The target is a glutaredoxin family protein from Burkholderiaceae, and the binder is a minibinder of 94 residues.

Target sequence: MKRASGAPFVLYGRAWCHLCEDMRAELEPIAARHGLGVEWIDIDEDPLLEARYNERVPVLMLDGVELCQYRLDVRAVNAALDAREPRGR

Starting design: SEEELKREMLEIARELLRMARELAEEEGDEELERLARELEEAIRNEDFERAAEVAKEIDDRLYGLVSDEVYRPFMIRAAAYMRVLRRYRRVRAR

Co-folded model of the target and the binder:
């Protein structure tokens, strides 16, 4: 698997996290249908990220903008994906 | 240091035990009560790997037994335990 530079979806989570696993599993097929990459970031491997996100994971970002935390908000994700299209919005 | 990491793991594990006992009583859940006793034994023996195994079983049991709001504090403290355990493993591997 290649890590895409500037992958549009960034999911902050941790190993050993049922909420994180569930959000990731729900997001991946949506991202795949739109041809977008998902960068998974384990916050526990970086103390600065842990300090910032510890009580907030999982946190989902698209293009640097937070869409949801704890549970995937499919409507928010779809709305953000629609807004991402420069034409035909 | 190794001794600081052990002390931190014990402190966190005792917090996990307290939460597990409280939730087992509140939910009337015999499996969670049994797991709490296993965690207590691991803490008493300073068996940090066993404590991690039991904490995961408790985490698995809680997810689906209690609301997300009740589950998250346990998840956060269990993650803290695992962070310290990972550091402890690295110190011992040197």
């Amino acid at each position: 698997m290649k890590r895409a530079s500037g992958a549009p979806f960034v999911l902050y989570g941790r190993a050993w996290c049922h909420l994180c696993e569930d959000m990731r599993a729900e997001l991946e097929p949506i991202a795949a249908r739109h041809g977008l990459g998902v960068e998974w970031i384990d916050i526990d491997e970086d103390p600065l990220l842990e300090a910032r996100y510890n009580e907030r994971v999982p946190v989902l970002m698209l293009d640097g903008v937070e869409l949801c935390q704890y549970r995937l908000d499919v409507r928010a994700v779809n709305a953000a994906l629609d807004a991402r299209e420069p034409r035909g919005r | 240091s190794e001794e600081e990491l052990k002390r931190e793991m014990l402190e966190i594990a005792r917090e996990l035990l307290r939460m597990a006992r409280e939730l087992a009583e509140e939910e009337g859940d015999e499996e969670l009560e049994r797991l709490a006793r296993e965690l207590e034994e691991a803490i008493r023996n300073e068996d940090f790997e066993r404590a991690a195994e039991v904490a995961k079983e408790i985490d698995d049991r809680l997810y689906g037994l209690v609301s997300d709001e009740v589950y998250r504090p346990f998840m956060i403290r269990a993650a803290a335990y695992m962070r310290v355990l990972r550091r402890y493993r690295r110190v011992r591997a040197r």

Every structure, contact and outcome on this page is computed, and no experiment stands behind any of them.

## Y71K

Y71K is predicted to leave the binder's hold on the target much looser than in the parent sequence, which at this point is the starting design. Binder residue 71 sits in helix 4, where the tyrosine rests against target L19, a hydrophobic residue in a helix. With lysine there, the model doesn't settle on a reliable placement for the side chain. A likely reason is that a charged, flexible chain is a poor substitute for an aromatic ring beside a greasy leucine. The parent sequence keeps Y71.

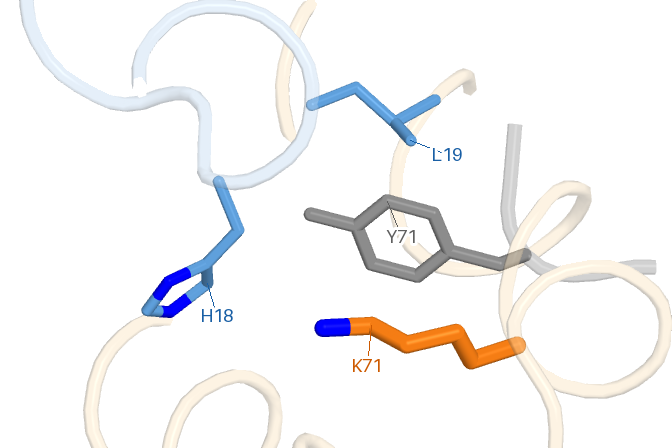
Close-up of Y71K, with the old side chain in gray, the new one in orange and target residues H18 and L19 in blue. Dashes in these pictures mark polar contacts in a single prediction; a bond that most other predictions lack is treated as absent in the text.

## V91L

The entry for V91L lists its expected effect on binding as null. V91 lies near the end of helix 4 and has no lasting contact with the target, and the leucine that replaces it has none either. Both side chains are hydrophobic and similar in size, so a change this mild, away from the interface, plausibly leaves the prediction where it was. The change is not carried forward.

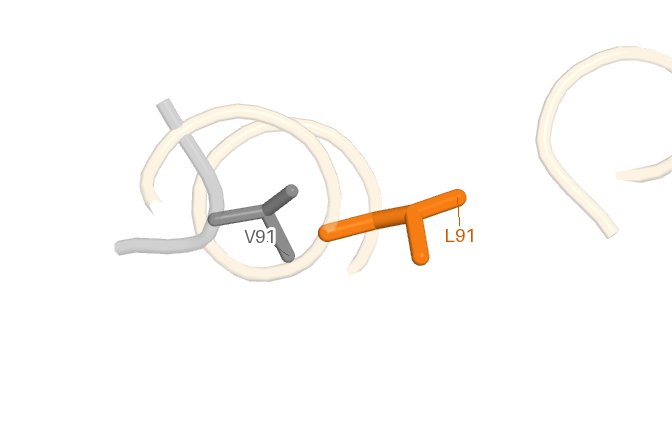
Close-up of V91L, with no target residue near enough to be drawn.

## R72N

Candidate R72N, binder against the target: a large predicted regression from the parent sequence. R72, in helix 4, lies against target L19 and against Y70, an aromatic residue in a target loop. Asparagine keeps only faint contact with the two. Its side chain is much shorter than arginine's, which probably explains the lost contact: it is polar but lacks the reach. R72 stays.

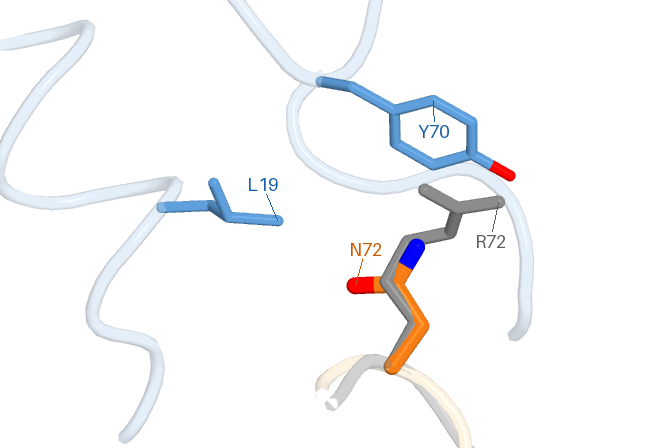
Close-up of R72N, with target residues L19 and Y70.

## D59P

What happens to predicted binding with D59P is that it goes down. D59 is in helix 3 and has only a light contact with target H18; the proline has no steady contact at all. Other binder residues shift too. A79 gains contact with W16, while Y63 loses its hydrogen bond to R71 and R72 loses its contact with L19. Proline generally fits poorly within a helix, so a local disturbance that spreads to these neighbors is a reasonable inference. D59 is retained.

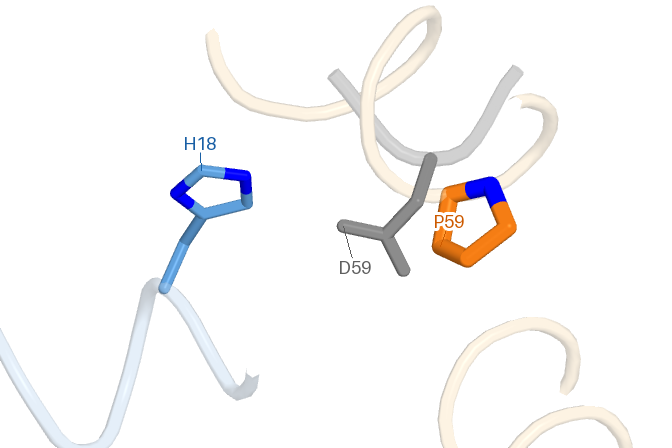
Close-up of D59P, with target residue H18.

## Y71S

Introducing Y71S into the binder lowers its predicted affinity for the target by a wide margin. The parent's Y71 covers target L19, whereas S71 makes no steady contact. Y63 also loses its contact with L19, and the contact that D59 gains with W16 does not make up the difference. Serine is small and polar, so it probably leaves L19 without a hydrophobic partner. The tyrosine remains in the parent sequence.

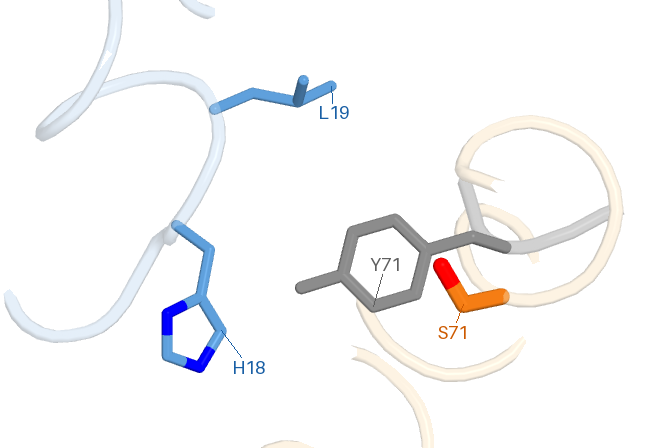
Close-up of Y71S, with target residues H18 and L19.

## M75L

M75L is modelled as leaving the binder's hold on the target looser than in the parent sequence. M75, in helix 4, sits against C17, part of the CxxC motif typical of glutaredoxins. L75 spreads itself thinly over W16, C17 and L19 without settling firmly on any of them. Elsewhere, D59 gains contact with W16 and R83 gains a hydrogen bond to N54, yet the prediction still falls. Both side chains are hydrophobic, so polarity is not the issue; the weaker contact with C17 is the likelier cause. M75 stays.

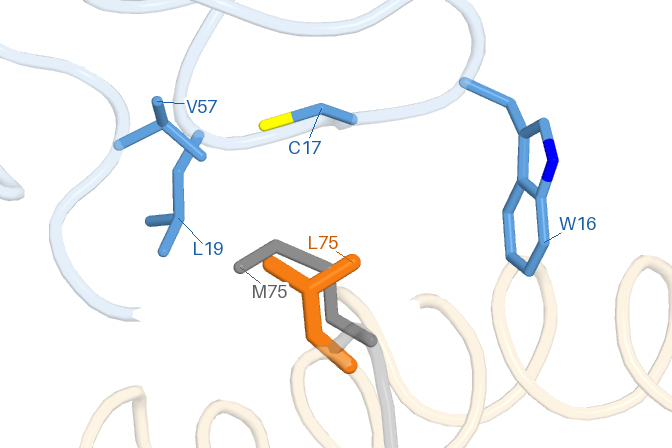
Close-up of M75L, with target residues W16, C17, L19 and V57.

## D68N

The entry for D68N lists its expected effect on binding as strongly unfavorable. D68, in helix 4, forms a salt bridge with R71 in a target loop. Asparagine is close to aspartate in size but carries no charge, and the model finds no dependable position for it. The loss of the negative charge opposite R71 is the probable reason. The parent sequence keeps D68.

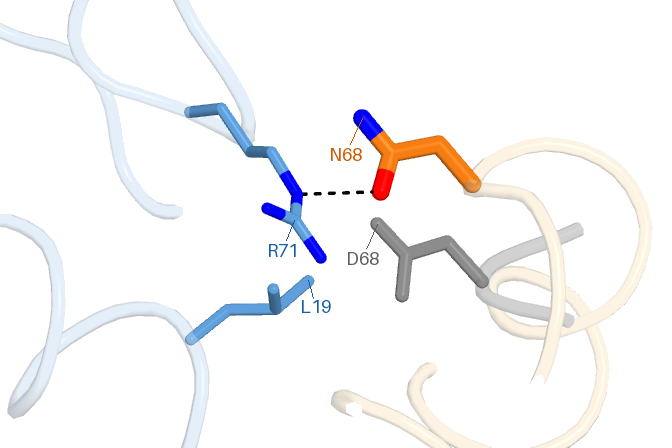
Close-up of D68N, with target residues L19 and R71.

## M82R

Candidate M82R, binder against the target: a predicted improvement on the parent sequence. Residue 82 is in helix 4, facing W16 in a target loop. Methionine lies against that tryptophan, and so does arginine, so the contacts do not account for the gain. Arginine is at least compatible with the spot, since its long chain can rest on an aromatic ring. The change is carried forward, and R82 is now part of the parent sequence.

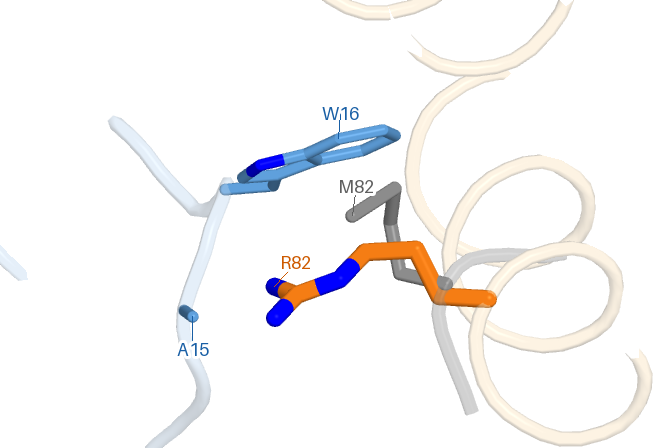
Close-up of M82R, with target residues A15 and W16.

## Y63L

What happens to predicted binding with Y63L is that it drops sharply. Y63 sits in a binder loop and does several jobs at once: it touches H18, L19 and D22 and hydrogen-bonds to D22 and R71. For L63, the model gives no trustworthy placement. Leucine is hydrophobic but has no polar group, so it cannot replace the side-chain hydrogen bonds, which is a likely part of the loss. Y63 is kept.

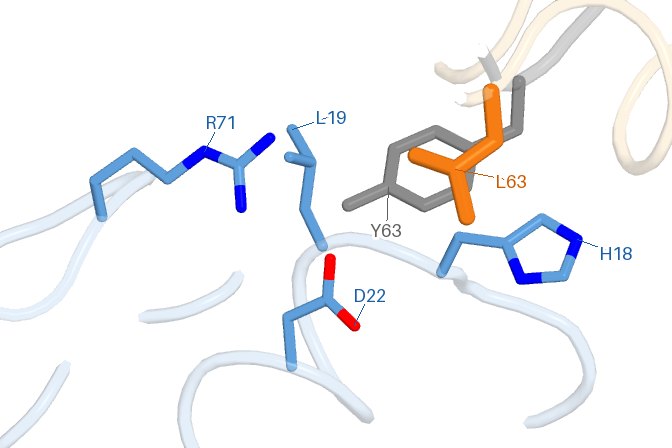
Close-up of Y63L, with target residues H18, L19, D22 and R71.

## R82L

Introducing R82L into the binder keeps its predicted affinity for the target about where it was. Both the arginine and the leucine lie against W16. This suggests that a positive charge is not essential at position 82, and that contact with the tryptophan can come from either kind of side chain. Why methionine comes out behind arginine here remains unexplained. R82 stays in the parent sequence.

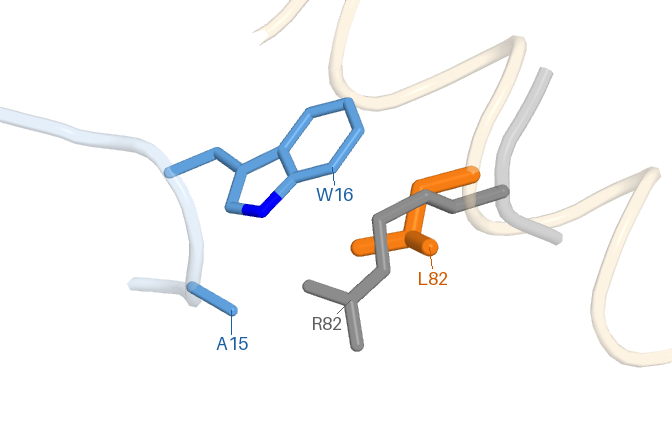
Close-up of R82L, with target residues A15 and W16.

## V84T

V84T is predicted to leave the binder's hold on the target tighter than in the parent sequence. Residue 84 is in helix 4, but neither valine nor threonine has a lasting contact with the target. The one new interaction is nearby, where R86 forms a salt bridge with target E45. That pairing of opposite charges may contribute, but nothing at position 84 itself explains the gain. T84 is carried forward alongside R82.

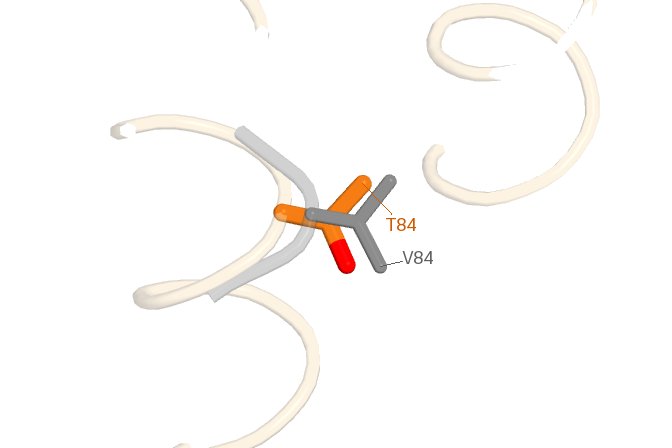
Close-up of V84T, with no target residue near enough to be drawn.

## R72W

The entry for R72W lists its expected effect on binding as strongly unfavorable. W72 still touches both L19 and Y70, just as the arginine does. The losses are around it: M75 leaves R14, A78 leaves W16, and R83 no longer rests against D44. Tryptophan is bulky and rigid, so it may be crowding its surroundings and costing helix 4 contacts elsewhere. R72 remains in place.

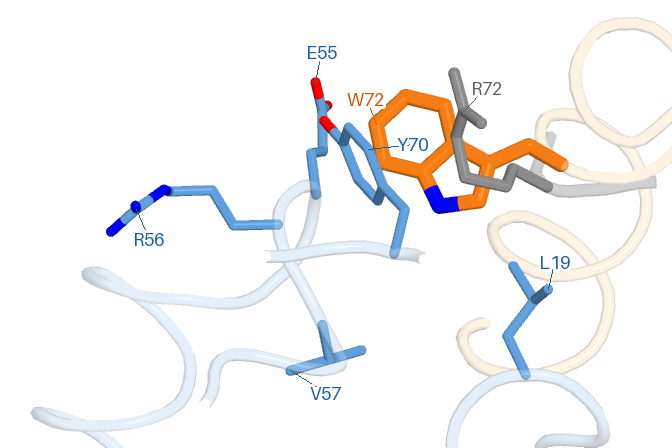
Close-up of R72W, with target residues L19, E55, R56, V57 and Y70.

## R83E

Candidate R83E, binder against the target: a predicted regression from the parent sequence. R83, in helix 4, forms salt bridges with the target acids D44 and E50, although it also has R14's like charge nearby. Glutamate puts a negative charge beside those same acids, and repulsion in place of attraction is the natural inference. Y71 also loses its contact with H18, including a hydrogen bond to that residue's backbone, and M75 moves from R14 to L19. R83 is retained.

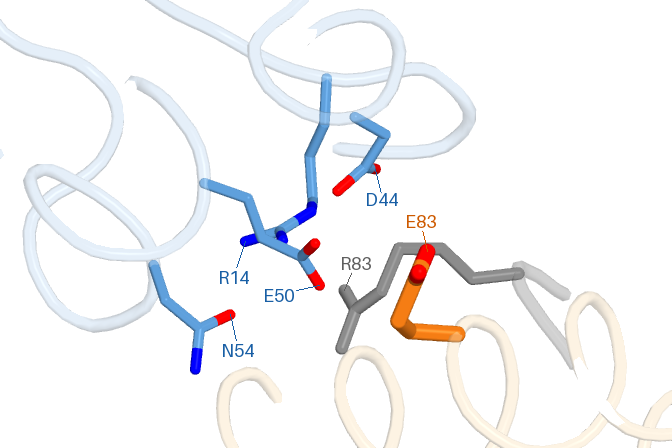
Close-up of R83E, with target residues R14, D44, E50 and N54.

## M75V

What happens to predicted binding with M75V is that it goes up. Valine is smaller than methionine but keeps the same partners, R14 and C17. Meanwhile D59 gains contact with W16 and a hydrogen bond to H18, while R82 comes near the like charge of R14. The new D59 contacts may be behind the gain, though the model cannot prove it. V75 joins R82 and T84 in the parent sequence.

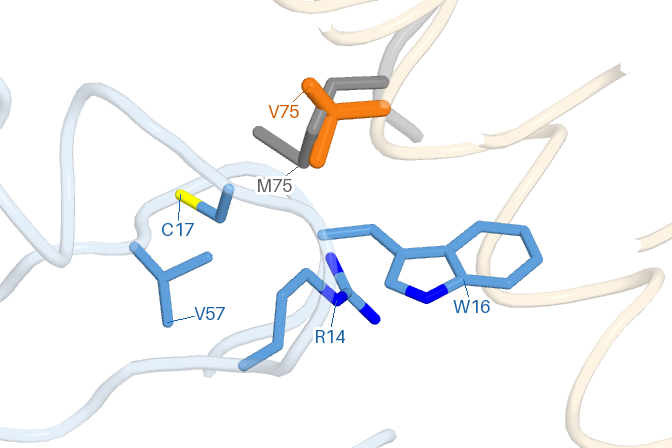
Close-up of M75V, with target residues R14, W16, C17 and V57.

## V75A

Introducing V75A into the binder lowers its predicted affinity for the target. V75 touches R14 and C17; A75 has no steady contact with either. D59 loses its contact with W16 and its hydrogen bond to H18, and Y71 loses its hydrogen bond to the H18 backbone. Alanine is probably too small to fill the space here. V75 stays.

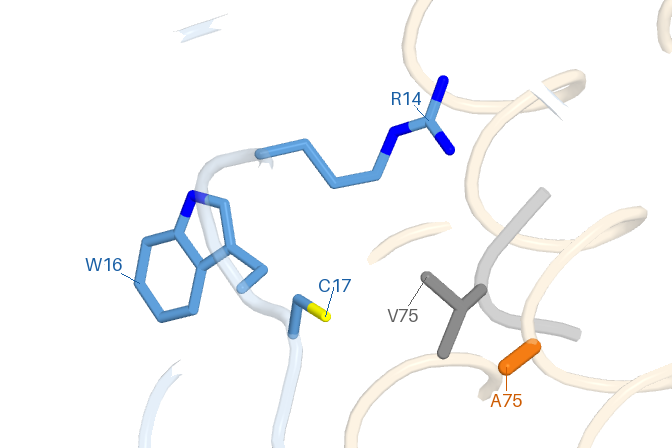
Close-up of V75A, with target residues R14, W16 and C17.

## Y71F

Y71F is predicted to leave the binder's hold on the target far looser than in the parent sequence. Y71 now lies against H18 and L19, and its side chain hydrogen-bonds to the backbone of H18. Phenylalanine keeps the aromatic ring but lacks the hydroxyl, and the model cannot place it with confidence. The missing hydrogen bond is the likely reason, which would mean that the ring alone is not enough. Y71 is kept.

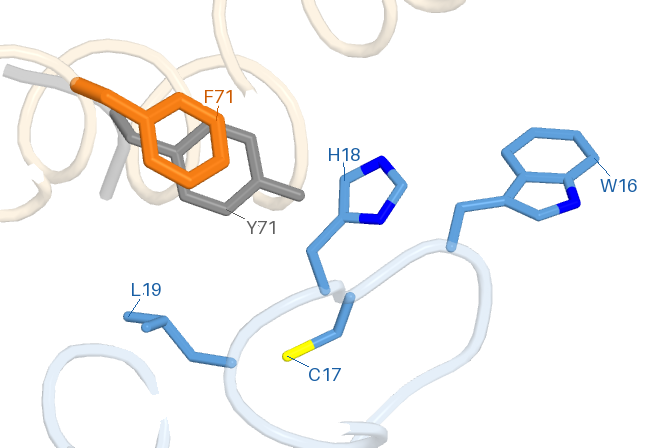
Close-up of Y71F, with target residues W16, C17, H18 and L19.

## I76L

The entry for I76L lists its expected effect on binding as unfavorable. I76, in helix 4, rests against E55 in a target loop. L76 keeps that contact and adds one with N54, so the contacts do not explain the decline. The two side chains are equally greasy and differ only in shape, which leaves the cause open. I76 remains.

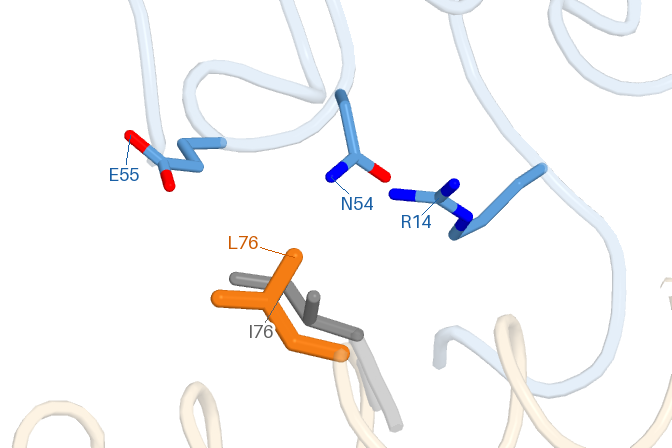
Close-up of I76L, with target residues R14, N54 and E55.

## D68Q

Candidate D68Q, binder against the target: a large predicted regression from the parent sequence. D68 pairs its negative charge with R71 and also touches L19. Glutamine is longer and uncharged, and the model offers no reliable position for it. As with asparagine at this site, the missing charge is the probable cause. D68 stays.

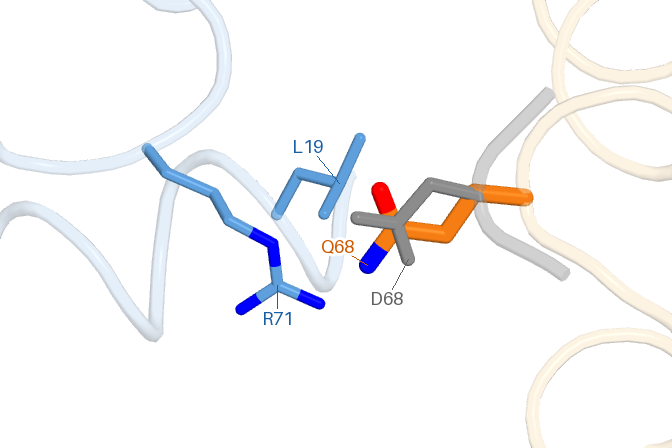
Close-up of D68Q, with target residues L19 and R71.

## Where the design ends up

The best design overall is the starting design with M82R, V84T and M75V, and it is predicted to bind far better than the start.

Final design: SEEELKREMLEIARELLRMARELAEEEGDEELERLARELEEAIRNEDFERAAEVAKEIDDRLYGLVSDEVYRPFVIRAAAYRRTLRRYRRVRAR

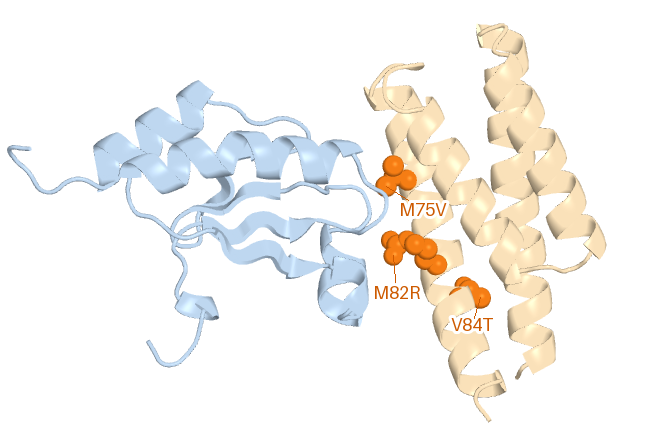
The whole final complex, with the target in pale blue, the binder in pale orange, and the side chains that differ from the start as orange spheres.

## What this target wants from a binder

The predictions favor a binder whose fourth helix, helped by Y63 in the loop before it, covers the target's W16 to L19 stretch and reaches the charged residues around it.

Position 71 calls for tyrosine: lysine, serine and phenylalanine all fare far worse, so both ring and hydroxyl seem to matter. Y63 also appears to need its mix of aromatic surface and hydrogen bonding, though only leucine was tried there. Position 68 wants a negative charge facing R71, since neither neutral amide serves. Position 83 favors a positive charge near D44 and E50, and glutamate is best avoided.

Position 72 favors arginine, with asparagine seemingly too short and tryptophan perhaps too bulky. At position 75, a modest hydrophobic side chain that holds on to R14 and C17 does best: valine beats methionine, while leucine and alanine fall short of the parents they were compared with. At position 82, arginine and leucine are about equal against W16, so charge looks optional. Isoleucine is preferred over leucine at position 76, for no clear reason.

Away from direct contact, threonine at 84 is favored without a firm explanation, and leucine at 91 makes no difference. Proline at 59 is best avoided, as that aspartate comes to touch W16 and H18 in the final design. K56, D60, A78, A79 and R86 also touch the target there, but no changes were tried at them, so their importance remains an open question.